The target was the RNA polymerase alpha subunit C-terminal domain-containing protein from Eubacteriales.

Target sequence: MNIDILLKKLAKPAQRAIENEGITTMEQLSRYSEKEFSELHGIGKNAMNIIKEIMSENDVAFSDKK

Starting nanobody, numbered sequentially along the chain like the target: QVQLQESGGGLVQAGGSLRLSCAAAGRTSSLRVTGWFRQAPGKEREFVGTMELSNGRTYYADSVKGRFIISRDNAKNTVYLQMNSLKPEDTAVYYCAATSRPLLTEKTADYWGQGTQVTVSS

Every structure and outcome here was predicted by computer, and none has been tested in the laboratory.

The first variant, R32L in the nanobody's CDR1, was predicted to weaken binding sharply. The arginine had formed a salt bridge with E36, on a helix of the target. Leucine has no charge to offer a glutamate, and the variant could not be placed on the target with confidence. The starting design remained the baseline.

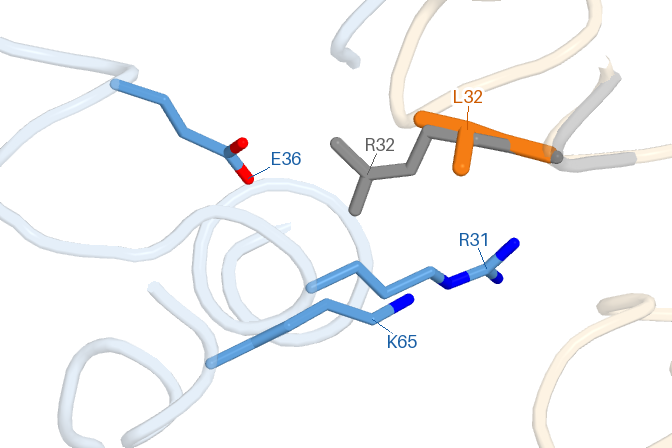
R32L laid onto the earlier pose near the target's R31, E36 and K65, with the old side chain gray, the new one orange and target residues blue. Only one of the repeated predictions is pictured each time, with dashes for its possible hydrogen bonds; the text counts only contacts that most of the models share.

With R101G, in CDR3, computed binding fell steeply. This arginine had paired with another target glutamate, E21. Glycine removed the side chain altogether, and no reliable pose emerged. The lost charge was a likely cause, though glycine may also have loosened the loop.

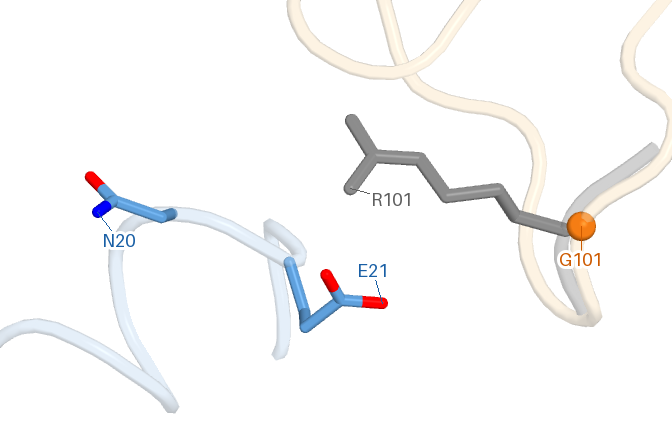
R101G laid onto the earlier pose, with the target's N20 and E21.

The CDR3 pair P102L/T105S was predicted to impair binding. The proline had rested against the target's Y32 and the threonine against its G22, both in loops. The variant's position on the target was uncertain, and because the edits came together, neither could be singled out.

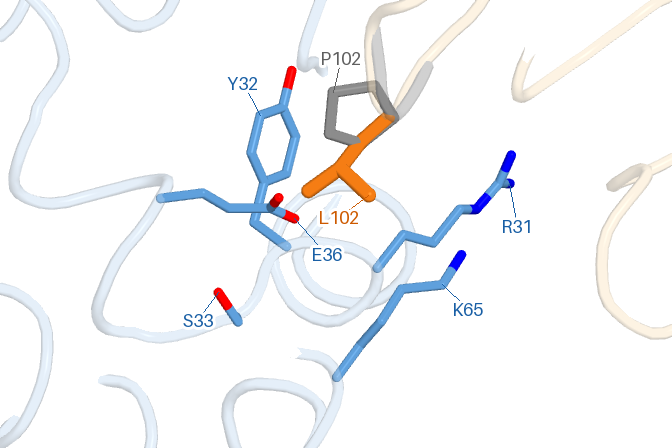
P102L laid onto the earlier pose, near the target's R31, Y32 and E36.

E52D, in CDR2, was predicted to improve binding. The glutamate had only grazed the target's R31, and the shorter aspartate made no lasting contact at all. The gains lay elsewhere: the binder's R32 added a hydrogen bond to the backbone of target R31, and its L103 packed against target G22. Perhaps the smaller side chain let the loops settle differently. This variant became the baseline.

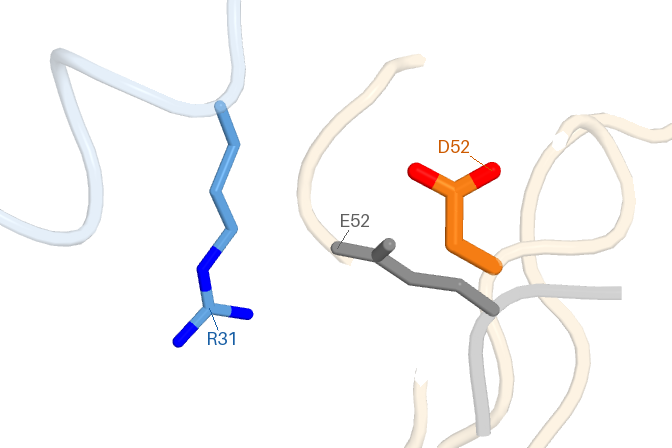
E52D, with the target's R31.

P102M, in CDR3, sent computed binding far down. Proline had lain against the target's Y32, whereas with methionine no dependable complex was found. Both are nonpolar, but proline's ring also restrains the backbone, and that restraint may have held the loop in shape.

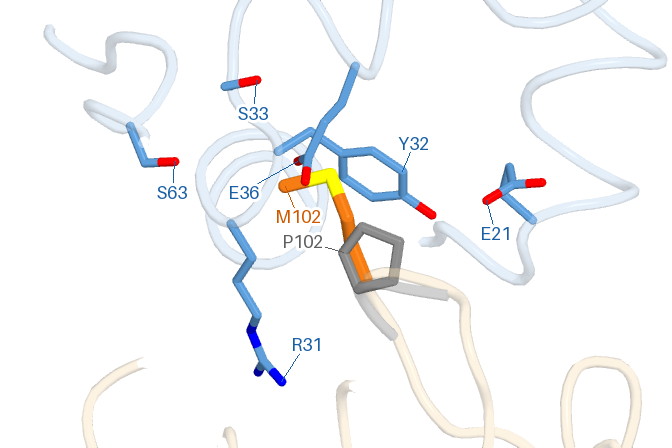
P102M laid onto the earlier pose, near the target's E21, R31, Y32 and E36.

S29D/S100R, in CDR1 and CDR3, left computed binding essentially unchanged. Neither serine had been in steady contact with the target, and neither charged replacement found a partner there. The edits were not kept.

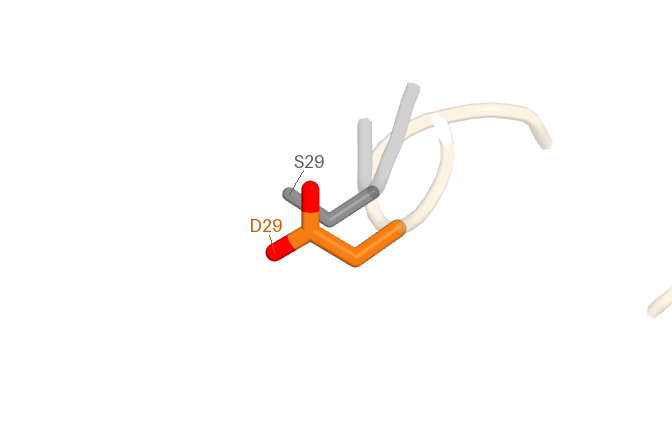
S29D, with no target residue close enough to be drawn.

The CDR3 variant R101K/L103I was predicted to strengthen binding. Lysine kept the salt bridge with target E21 and also packed against it, while giving up arginine's hydrogen bond to the backbone of target N20. Isoleucine stayed against the target's Q28 and R31, and exchanged contact with G22 and I23 for contact with Y32. The binder's K107 stopped packing against target N20.

Each edit preserved the chemistry and altered the shape, so a better fit seemed plausible, but their shares could not be separated. Both entered the baseline.

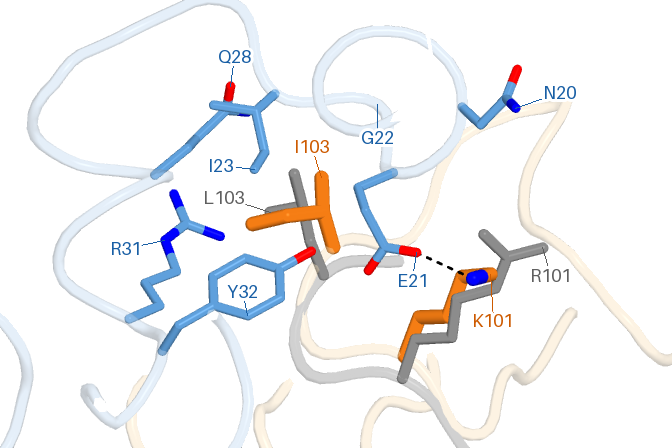
R101K/L103I, with the target's N20, E21, G22, I23, Q28, R31 and Y32.

Computed binding went up with T50E, in CDR2. The threonine had made no stable contact, but glutamate, longer and negatively charged, formed a salt bridge with the target's R31. Around it, the binder's P102 gained packing against R31, its I103 against I23 and its Y59 against E27. These gains apparently outweighed the loss of the binder's K101 packing on target E21 and of its K107 hydrogen bond to target N20. The edit was carried forward.

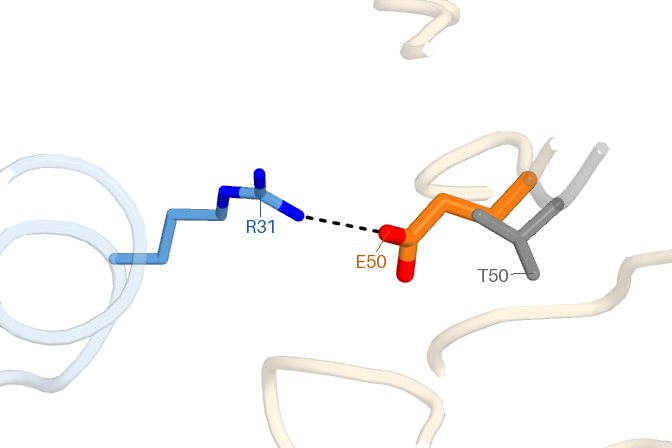
T50E, with the target's R31.

T105N, in CDR3, was predicted to improve binding. Threonine had hydrogen-bonded to the backbone of target E21 and leaned on G22; asparagine hydrogen-bonded to the backbone of both. An amide is well suited to the exposed backbone found around a glycine, which may explain the gain. The binder's K101 again packed against E21 and its K107 bonded to the backbone of E19, although its Y59 lost touch with E27. This became the new baseline.

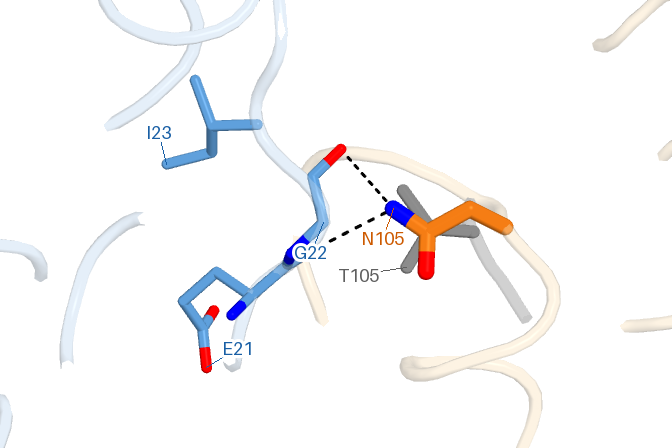
T105N, with the target's E21, G22 and I23.

P102M, now made on this baseline, was predicted to weaken binding greatly. Methionine touched the target's R31 and Y32, just as proline had, but its neighbours shifted. The binder's R32 and N105 lost their hydrogen bonds to the backbone of target R31 and E21, respectively, and its I103 moved from I23 to G22. This suggested that proline mattered for positioning other residues as well as for its own contacts.

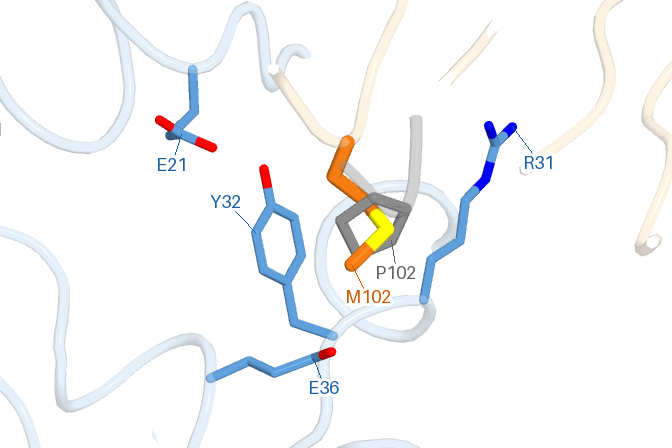
P102M, with the target's E21, R31, Y32 and E36.

For P102W/I103L, computed binding dropped a long way. The original pair had covered the target's I23, Q28, R31 and Y32, and the variant had no trustworthy pose. Leucine had worked at position 103 in earlier baselines, so the bulky tryptophan was the likelier cause, though it was not tested alone.

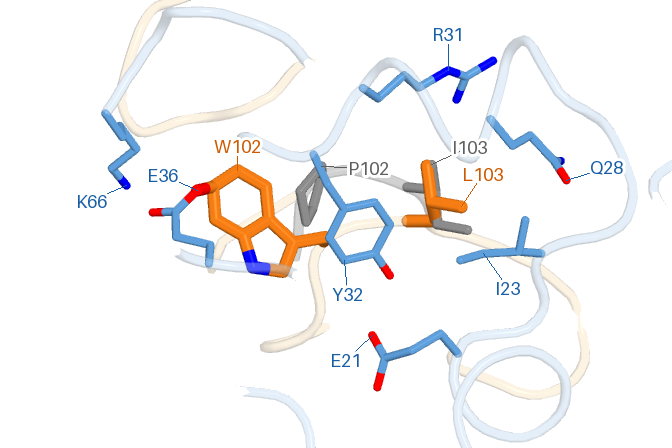
P102W/I103L, with the target's I23, Q28, R31 and Y32 among the surrounding residues.

R32Y, in CDR1, was predicted to impair binding. Arginine had supplied the salt bridge to target E36 and a hydrogen bond to the backbone of target R31, while sitting close to the like charge of K65. Tyrosine only packed against the target's K66. As with leucine, a neutral side chain seemed a poor substitute, even though it removed the possible repulsion.

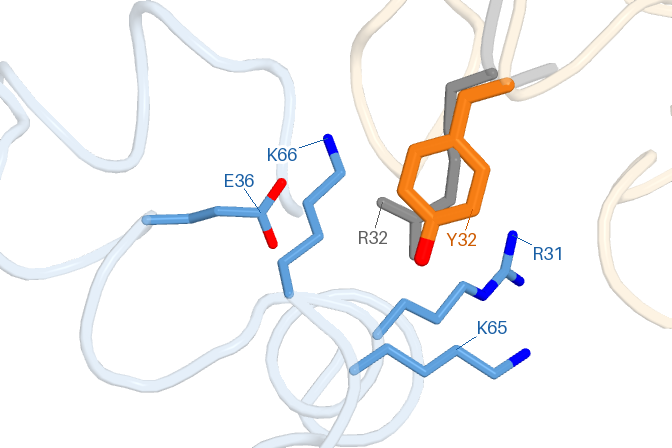
R32Y, with the target's R31, E36, K65 and K66.

T108R, in CDR3, was predicted to weaken binding severely. Threonine had packed against target E21; arginine made a salt bridge with it and packed against N20. Meanwhile, the binder's I103 left target Y32, and its N105 and K107 lost their hydrogen bonds to the backbone of G22 and E19. The long side chain probably displaced the loop, at a cost the new charge pair could not repay.

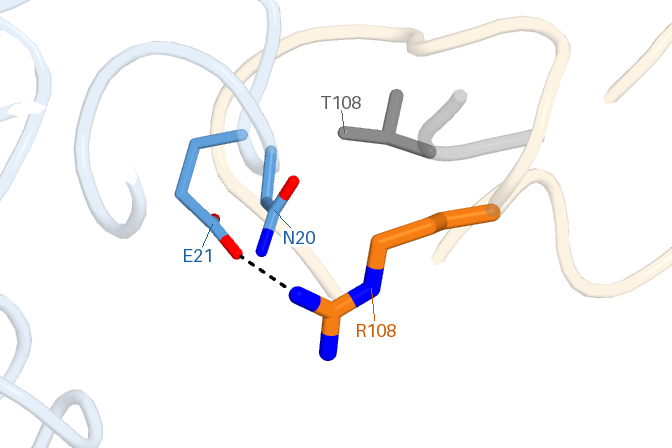
T108R, with the target's N20 and E21.

Computed binding went down with E50N, in CDR2. Asparagine, shorter and neutral, lost the salt bridge to target R31 and made no steady contact in its place. The binder's P102 also came away from R31, and its I103 from I23, undoing packing that had arrived with the glutamate.

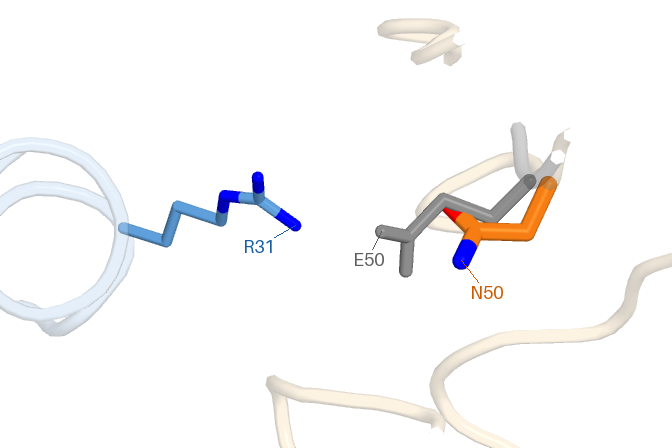
E50N, with the target's R31.

Y59E, also in CDR2, was predicted to impair binding heavily. The tyrosine had packed against target R31, and glutamate formed a salt bridge with it instead. The binder's R57 now lay near the like charge of R31, and its N105 lost the hydrogen bond to the backbone of target G22. With the binder's E50 already pairing with R31, an aromatic surface against that arginine may have been worth more than another acid.

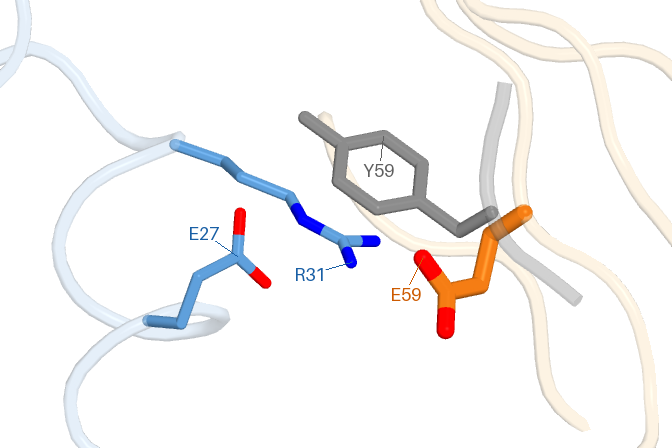
Y59E, with the target's E27 and R31.

P102A, in CDR3, brought a large fall in computed binding. Alanine still touched the target's Y32 but no longer reached R31. The binder's I103 lost contact with target I23, and its N105 lost the bond to the backbone of E21. Since a small replacement had now fared poorly alongside the large ones, bulk alone could not be the explanation, and proline's shape and rigidity looked more important.

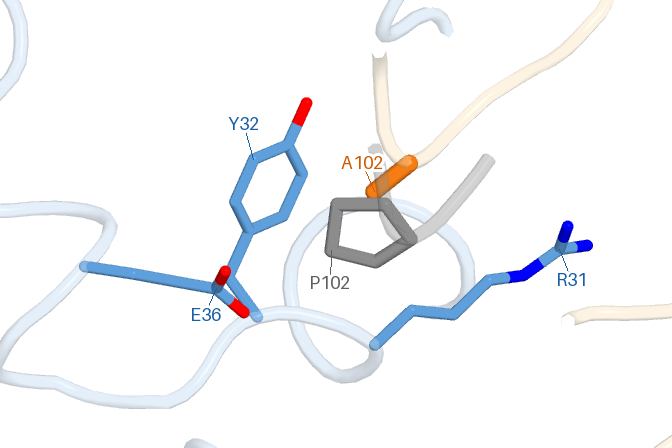
P102A, with the target's R31, Y32 and E36.

K101V, in CDR3, was predicted to weaken binding by a wide margin. Lysine had both packed against target E21 and formed a salt bridge with it, while valine merely brushed E21 and Y32. Together with the glycine variant, this pointed to a need for a long, positively charged side chain.

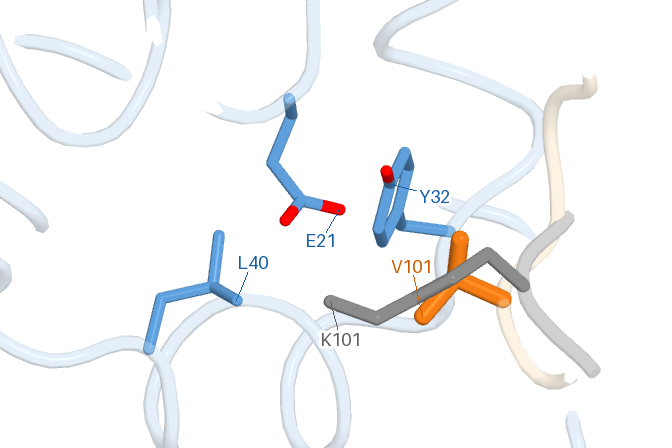
K101V, with the target's E21, Y32 and L40.

With E50T, which restored the original CDR2 residue, computed binding went down sharply. The salt bridge to target R31 vanished, and threonine found no stable contact. Both neutral replacements thus supported a role for the charge, although the contacts did not explain why threonine cost more than asparagine.

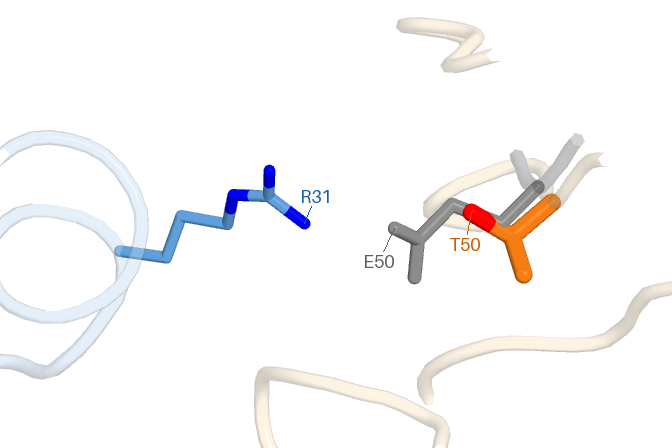
E50T, with the target's R31.

The best design overall was therefore the baseline carrying T50E/E52D/R101K/L103I/T105N. It was predicted to bind far more strongly than the starting nanobody, and its interface was modelled with confidence.

Final sequence: QVQLQESGGGLVQAGGSLRLSCAAAGRTSSLRVTGWFRQAPGKEREFVGEMDLSNGRTYYADSVKGRFIISRDNAKNTVYLQMNSLKPEDTAVYYCAATSKPILNEKTADYWGQGTQVTVSS

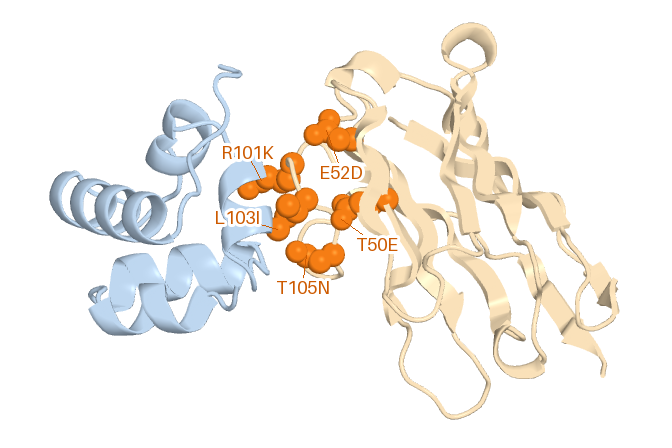
The whole final complex, with the target pale blue, the binder pale orange and the side chains that differ from the start as orange spheres.

So what did this target want from a binder? The predictions favored a well-placed opposite charge for its E36, E21 and R31: arginine at binder position 32, lysine or arginine at 101, and glutamate at 50. Neutral replacements lowered computed binding at each of these positions.

They also favored close packing, with the binder's Y59 against target R31, its P102 against R31 and Y32, and a branched hydrophobic residue at 103 covering I23, Q28, R31 and Y32. Along the target's E19 to G22, the preference was for asparagine at binder position 105 to bond to the backbone, and a compact threonine at 108. The binder's K107 bonded to the backbone of target E19 and its S54 to target K65, but neither position was varied. Aspartate was preferred to glutamate at binder position 52, apparently through an indirect effect.

The predictions argued against replacing the proline, whether with something larger or smaller, and against pursuing salt bridges at the expense of fit. Those introduced at binder positions 59 and 108 came with lost contacts elsewhere and much weaker computed binding, whereas the one that helped came from a position that had made no steady contact before.